# Designing a minibinder for an AbrB/MazE/SpoVT family protein

A glutamate projects from a helix of the target, placing a negative charge beside hydrophobic isoleucines. Nearby strands and loops complete the site. The target is an AbrB/MazE/SpoVT family DNA-binding domain-containing protein from Bacillaceae.

Target sequence: MTVYKRRIYNNGQIAVPKKLQKQLNFNAGDLLFIYILDKSIIIKANHDNKDLNQCYLSGNRISIPKEIRNILGITSDTPLIMGITDDKNGIFIKIEI

Starting minibinder, 63 residues: RRRRPYILALLPRDAPPAELRRRVRAARRARRGRAEWRVELAEFEGRERYVIVARYPDGEFLQ

None of these binders has been made or tested, and all structures and outcomes are computed predictions.

In the starting model, the binder's first strand forms backbone hydrogen bonds with target Ile36, Asp38, Asp51 and Asn53. The binder's helix rests against the target helix carrying that glutamate, Glu67, along with Asn70 and Ile71. Each round compares a variant with the incumbent, the best design so far.

## Round 1: A27L

Q: Is A27L expected to enhance or reduce affinity?

A: It is expected to reduce it. Ala27, in the binder's helix, sits against target Ile71. The leucine variant has no reliably modelled pose, so crowding is only a possible explanation. The starting design remains the incumbent.

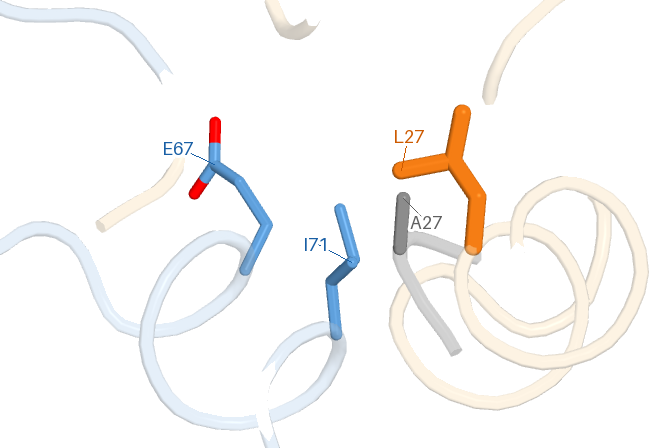
A27L near target Glu67 and Ile71, with the old side chain gray, the new one orange and target residues blue. Each close-up shows one of several predicted models, with close polar atoms joined by dashes; the description keeps to bonds found in a majority of the models.

## Round 2: R29H and F44Y

Q: What's the binding verdict on R29H with F44Y?

A: Unfavorable: weaker predicted binding. Binder Arg29, in the helix, only grazes target Asn70, while Phe44, on the second strand, contacts target Tyr35, His47, Asn49 and Leu52. The variant cannot be placed with confidence, and neither substitution can be blamed alone. Both are dropped.

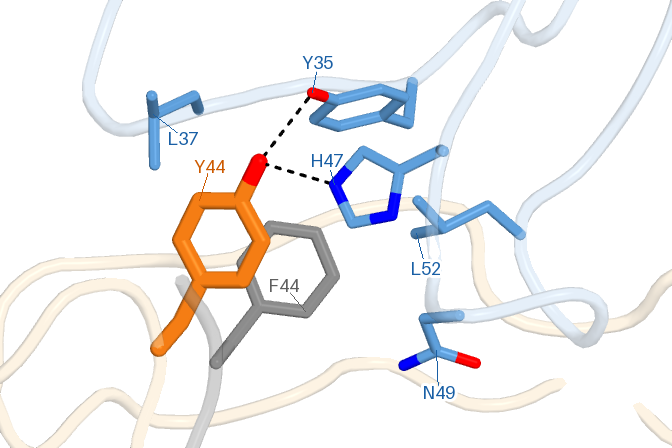
F44Y with target Tyr35, Leu37, His47, Asn49 and Leu52.

## Round 3: I7L

Q: Is the I7L variant worth synthesizing for tighter binding?

A: No, it is predicted to bind worse. Ile7, on the binder's first strand, pairs its backbone with target Asp51 and Asn53 and lies against Asp51 and Leu52. Leucine favors strands less than isoleucine does, which may matter, but its pose is too uncertain to tell. Ile7 stays.

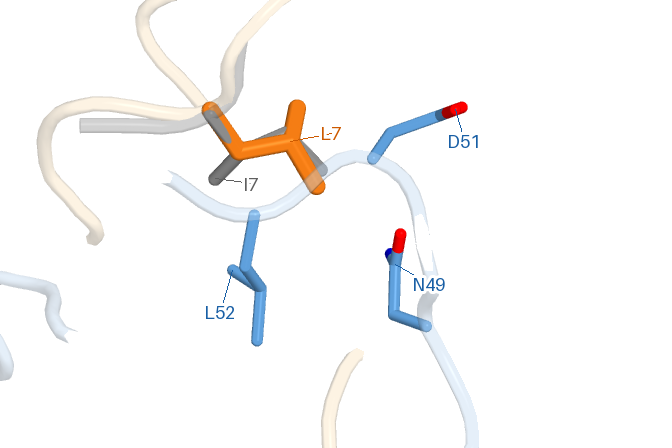
I7L beside target Asn49, Asp51 and Leu52.

## Round 4: L8F and Q63L

Q: Are L8F and Q63L together expected to enhance or reduce affinity?

A: They are expected to enhance it. On the binder's first strand, Phe8 keeps leucine's backbone bond to target Ile36 and its contacts with Asn53 and Glu67, and also reaches Ile68. At the binder's tail, Leu63 meets target Tyr56, where glutamine has no lasting partner. Either hydrophobic contact could help. Both substitutions enter the incumbent.

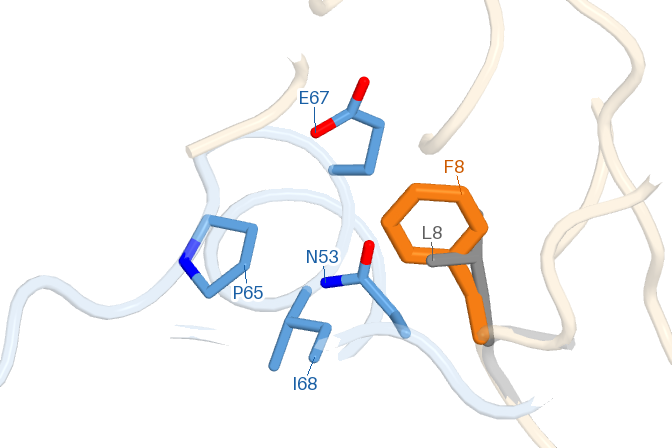
L8F among target Asn53, Pro65, Glu67 and Ile68.

## Round 5: R1Q

Q: What's the binding verdict on R1Q?

A: Unfavorable: much weaker predicted binding. Neither residue at the binder's first position holds a steady contact with the target. Binder Ala26 loses a backbone hydrogen bond to target Asn70, but that hardly explains so large a drop. Arg1 stays.

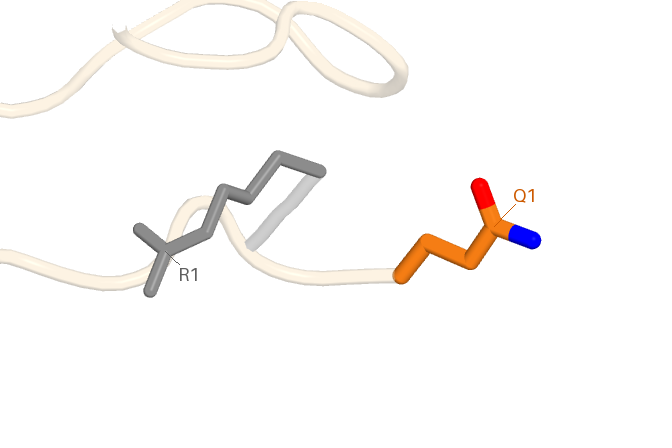
R1Q, with the old binder laid onto the new pose and no target residue close enough to draw.

## Round 6: R23A

Q: Is R23A worth making if the goal is tighter binding?

A: Yes, likely so: the predicted gain is large. Arg23, in the binder's helix, touches target Ile71 and hydrogen-bonds to the Asp38 backbone. Alanine keeps only the Ile71 contact. Elsewhere, binder Arg4 gains a bond to the target's Asp51 backbone, and binder Ala27 and Phe44 meet target Glu67 and Leu37, respectively. Removing a charge beside Ile71 may let the interface settle better. R23A joins the incumbent.

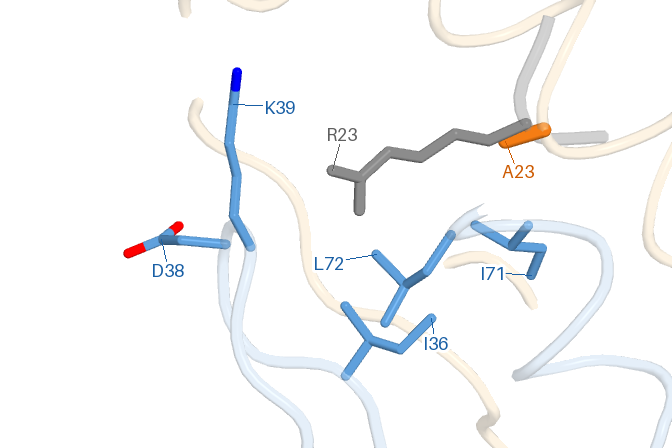
R23A with target Ile36, Asp38, Lys39, Ile71 and Leu72.

## Round 7: A30L

Q: Is A30L expected to raise or lower affinity?

A: It is expected to lower it sharply. Ala30, in the binder's helix, rests on target Lys66 and Glu67, whereas leucine touches Lys66 and Asn70. Binder Ala26 parts from target Ile71, and binder Arg4 loses its bonds to Asp51 and Gln54. The extra bulk may wedge the helices apart. Ala30 stays.

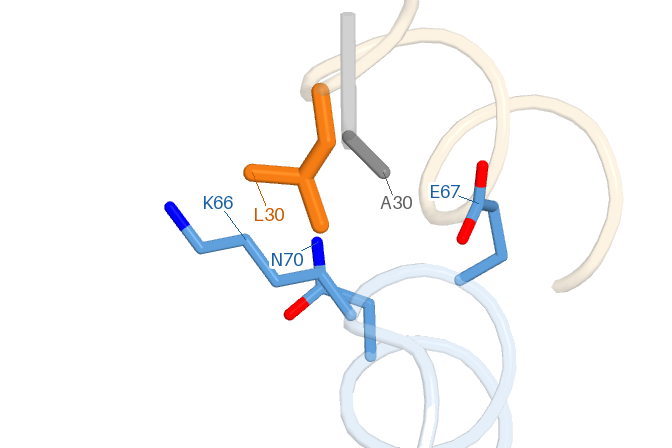
A30L facing target Lys66, Glu67 and Asn70.

## Round 8: A23M

Q: What's the binding verdict on A23M?

A: Indifferent: no real change is predicted. Methionine, like alanine, contacts target Ile71. Binder Leu11 and Arg22 gain contacts, while Ala27 loses target Glu67. Since a long neutral side chain fits, arginine's drawback here may be its charged tip. The incumbent keeps Ala23.

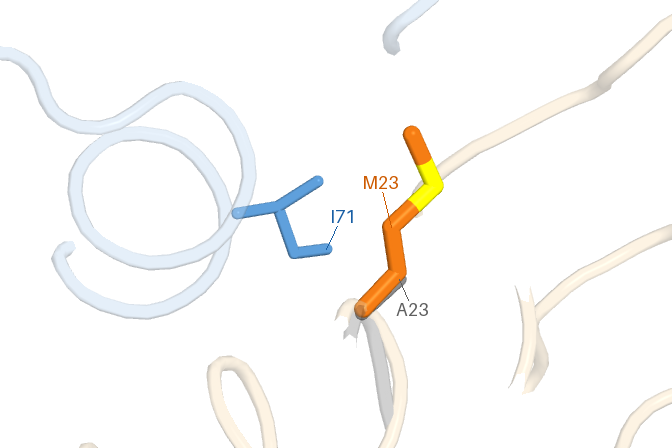
A23M beside target Ile71.

## Round 9: I7L

Q: Is I7L worth synthesizing on the current incumbent?

A: No, it is predicted to bind far worse. Leucine retains the backbone bonds to target Asp51 and Asn53 and the packing against Asp51 and Leu52. Binder Arg4 trades its bond to the Asp51 backbone for a salt bridge. These contacts explain little, though both I7L results suggest that isoleucine's branching suits this strand. Ile7 stays.

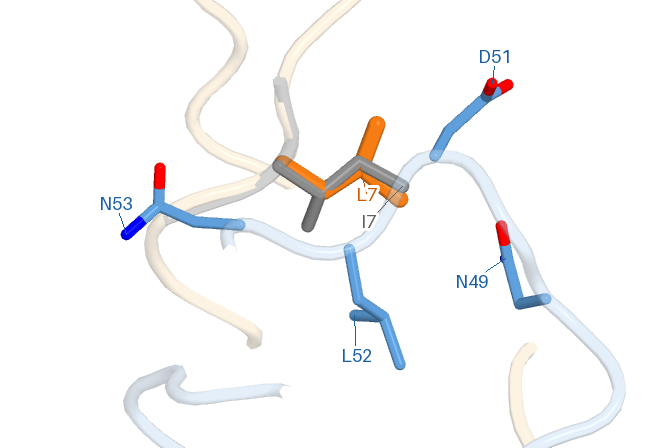
I7L with target Asn49, Asp51, Leu52 and Asn53.

## Round 10: R49Y

Q: Is R49Y expected to enhance or reduce affinity?

A: It is expected to reduce it greatly. Arg49, on the binder's third strand, lies along target Leu37 and forms a salt bridge with Asp38. Tyrosine, which lacks the charge, merely brushes target Asn11 in a shifted pose, and binder Arg4, Pro5 and Ala23 also lose contacts. The cost may reflect this wider rearrangement. Arg49 stays.

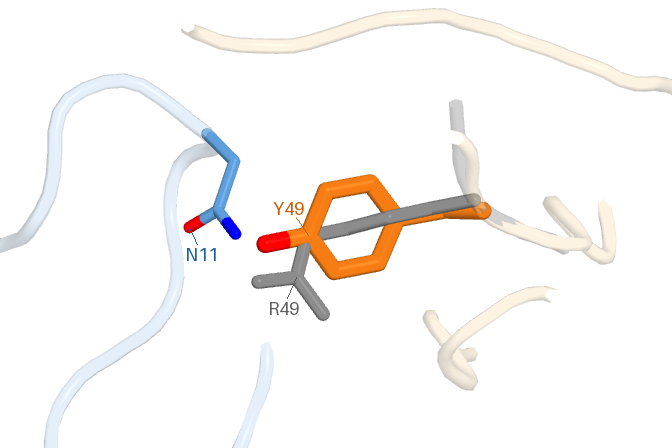
R49Y near target Asn11, with the old binder laid onto the new pose.

## Round 11: A26N

Q: What's the binding verdict on A26N?

A: Indifferent: predicted binding is about the same. In the binder's helix, asparagine keeps alanine's backbone bond and packing with target Asn70 but loses Ile71. Binder Tyr56 gains a hydrogen bond to target Glu67, perhaps offsetting contacts lost by binder Arg4 and Ala23. Ala26 stays.

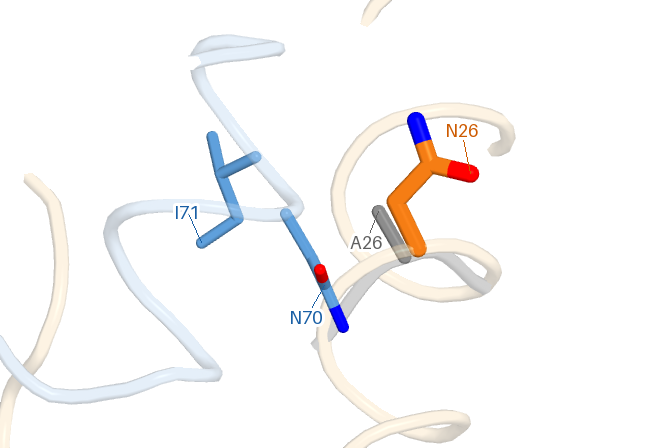
A26N beside target Asn70 and Ile71.

## Round 12: Y6L

Q: Is the Y6L variant worth synthesizing for tighter binding?

A: Yes, probably: it is predicted to bind better. At this position on the binder's first strand, tyrosine and leucine both only skim target Asp51 and Asn53, so the contacts leave the gain unexplained. Y6L joins the incumbent.

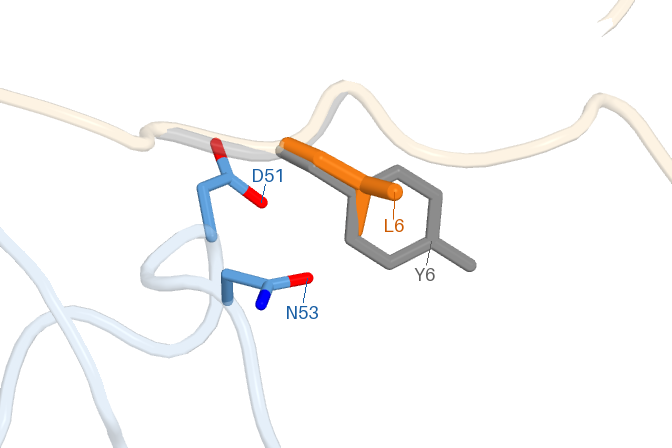
Y6L near target Asp51 and Asn53.

## Round 13: F44V

Q: Is F44V expected to raise or lower affinity?

A: It is expected to do neither. Binder Phe44 contacts target Tyr35, Leu37, His47 and Leu52, while valine scarcely reaches His47 and Asn49. Binder Arg49 also loses its packing and salt bridge, so these seem dispensable here. New contacts from binder Leu10 to target Leu37 and from binder Glu45 to target Tyr35 may compensate. Phe44 stays.

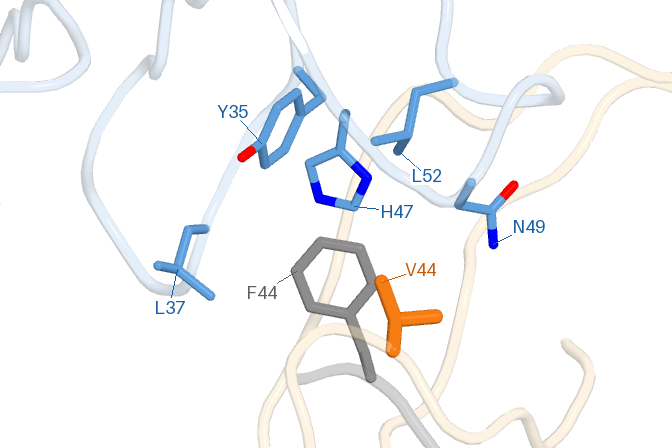
F44V among target Tyr35, Leu37, His47, Asn49 and Leu52.

## Round 14: A9I

Q: What's the binding verdict on A9I?

A: Unfavorable: far weaker modelled binding. Ala9, on the binder's first strand, sits against target Ile36. Isoleucine also reaches Ile71, but the pose moves. Binder Arg4 loses its bonds to target Lys50, Asp51 and Gln54, and binder Glu19 approaches the target's like-charged Asp38. The space probably suits only a small side chain. Ala9 stays.

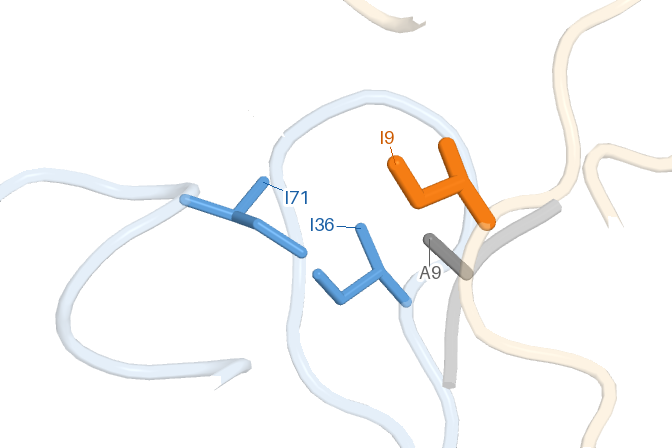
A9I with target Ile36 and Ile71.

## Round 15: R32H

Q: Is R32H worth making if the goal is tighter binding?

A: Probably not; predicted binding looks unchanged. Arg32, in the loop after the binder's helix, forms a salt bridge with target Glu67. Histidine hydrogen-bonds to that glutamate and rests against it, apparently an even exchange. Arg32 stays.

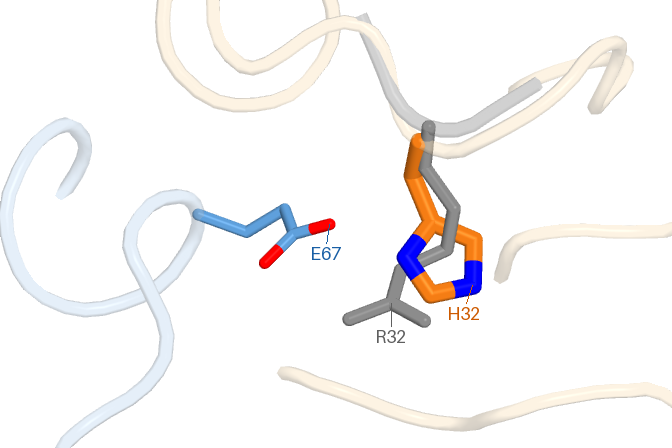
R32H beside target Glu67.

## Round 16: R32Y and R49A

Q: Are R32Y and R49A together expected to enhance or reduce affinity?

A: They are expected to reduce it greatly. The binder loses the salt bridges from Arg32 to target Glu67 and from Arg49 to target Asp38, and neither replacement finds a stable partner. Binder Arg4 and Ala27 lose contacts too. Poorer charge matching is a plausible cause, but the substitutions' shares cannot be separated. Neither is kept.

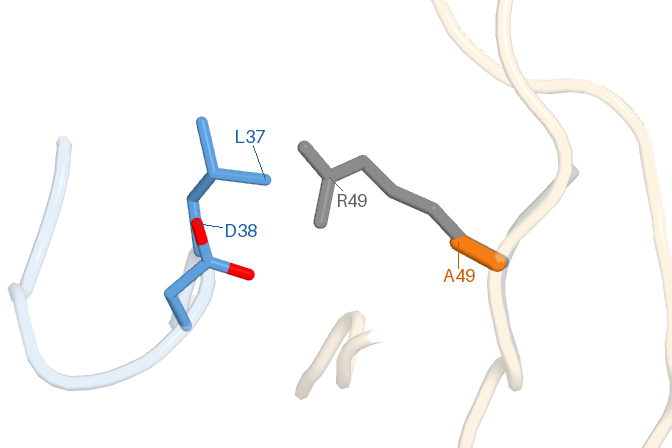
R49A near target Leu37 and Asp38.

## Round 17: A30L

Q: What's the binding verdict on A30L now that the incumbent carries Y6L?

A: Unfavorable: weaker predicted binding. This time leucine keeps alanine's contacts with target Lys66 and Glu67. Binder Ala27 loses Glu67, while binder Leu11 gains target Asp38. Bulk again seems to disturb the neighboring helix contacts. Ala30 stays.

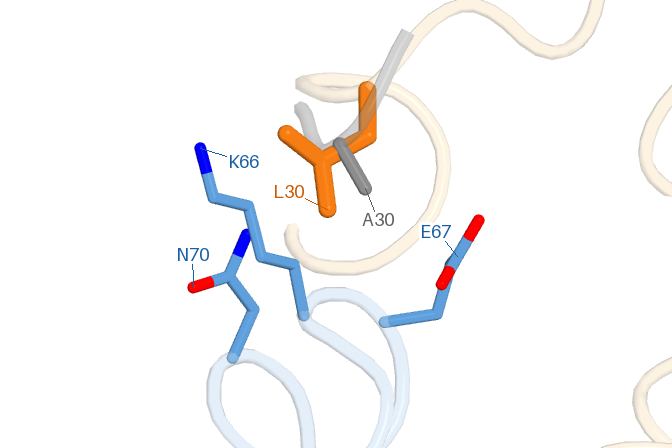
A30L with target Lys66, Glu67 and Asn70.

## Round 18: A26Q

Q: Is the A26Q variant worth synthesizing for tighter binding?

A: Probably not; computed binding is about the same. Glutamine preserves the backbone bond to target Asn70 and the packing against Asn70 and Ile71, and binder Arg22 gains a bond to the Ile71 backbone. This position seems to have room for an amide side chain. Ala26 stays.

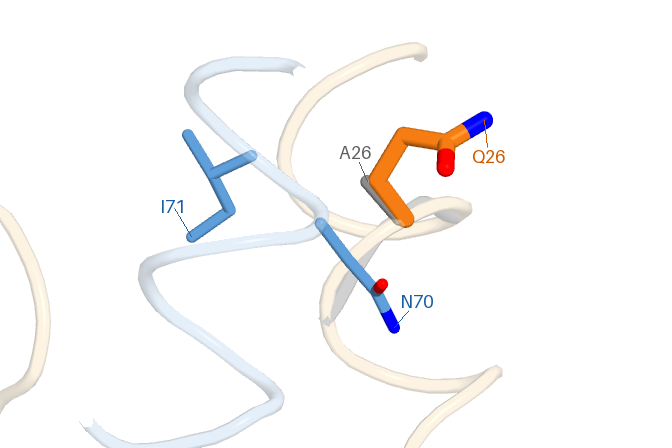
A26Q next to target Asn70 and Ile71.

## Round 19: A9F and A26S

Q: Are A9F and A26S together expected to raise or lower affinity?

A: They are expected to lower it sharply. Binder Phe9 reaches target Ile71 as well as Ile36, while Ser26 loses target Asn70 and only grazes Ile71. The binder shifts, and its Arg4 loses the bonds to target Lys50, Asp51 and Gln54. The resemblance to A9I suggests crowding at position 9, although serine may contribute. Both are dropped.

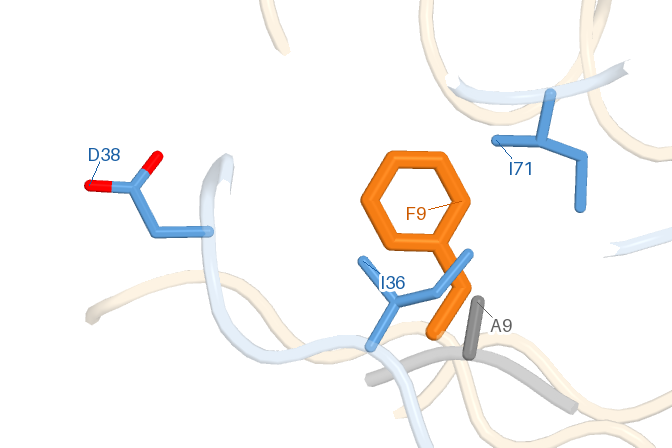
A9F with target Ile36, Asp38 and Ile71.

## The resulting design

The best design overall comes from round 12. It carries Y6L, L8F, R23A and Q63L and is predicted to bind far better than the start, with a confidently modelled interface.

Final sequence: RRRRPLIFALLPRDAPPAELRRAVRAARRARRGRAEWRVELAEFEGRERYVIVARYPDGEFLL

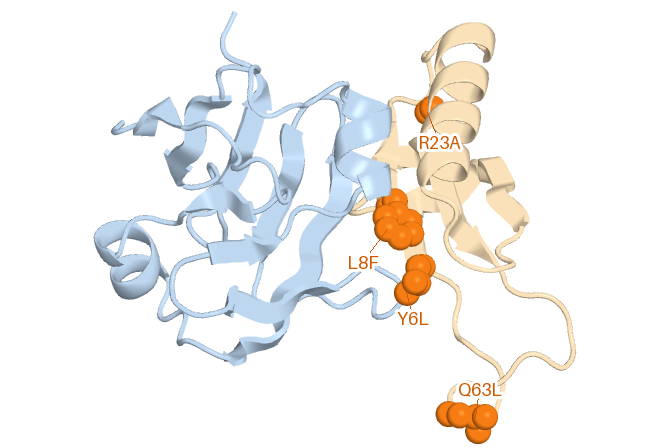
The whole final complex, with the target pale blue, the binder pale orange and side chains that differ from the start as orange spheres.

## What this target wants from a binder

The predictions favor a binder strand, positions 7 to 10, whose backbone pairs with target Ile36, Asp38, Asp51 and Asn53. They prefer isoleucine to leucine at 7 and a small alanine at 9. Phenylalanine at 8, reaching target Ile68, is favored together with leucine at 63. Leucine outranks tyrosine at 6 for unclear reasons.

Against the target helix, the models favor alanine at binder positions 27 and 30 and a neutral residue, alanine or methionine, at 23. Position 26 accepts alanine, asparagine or glutamine.

Around this core, they favor keeping binder Arg4 by target Lys50, Asp51 and Gln54, binder Arg49 by target Asp38, and arginine or histidine at 32 by target Glu67. Binder position 44 accepts phenylalanine or valine.

The predictions argue against added bulk at binder positions 9, 27 and 30, arginine at 23, tyrosine at 49 and glutamine at 1. An extra hydrophobic contact appears to be a poor trade when it displaces the rest of the binder.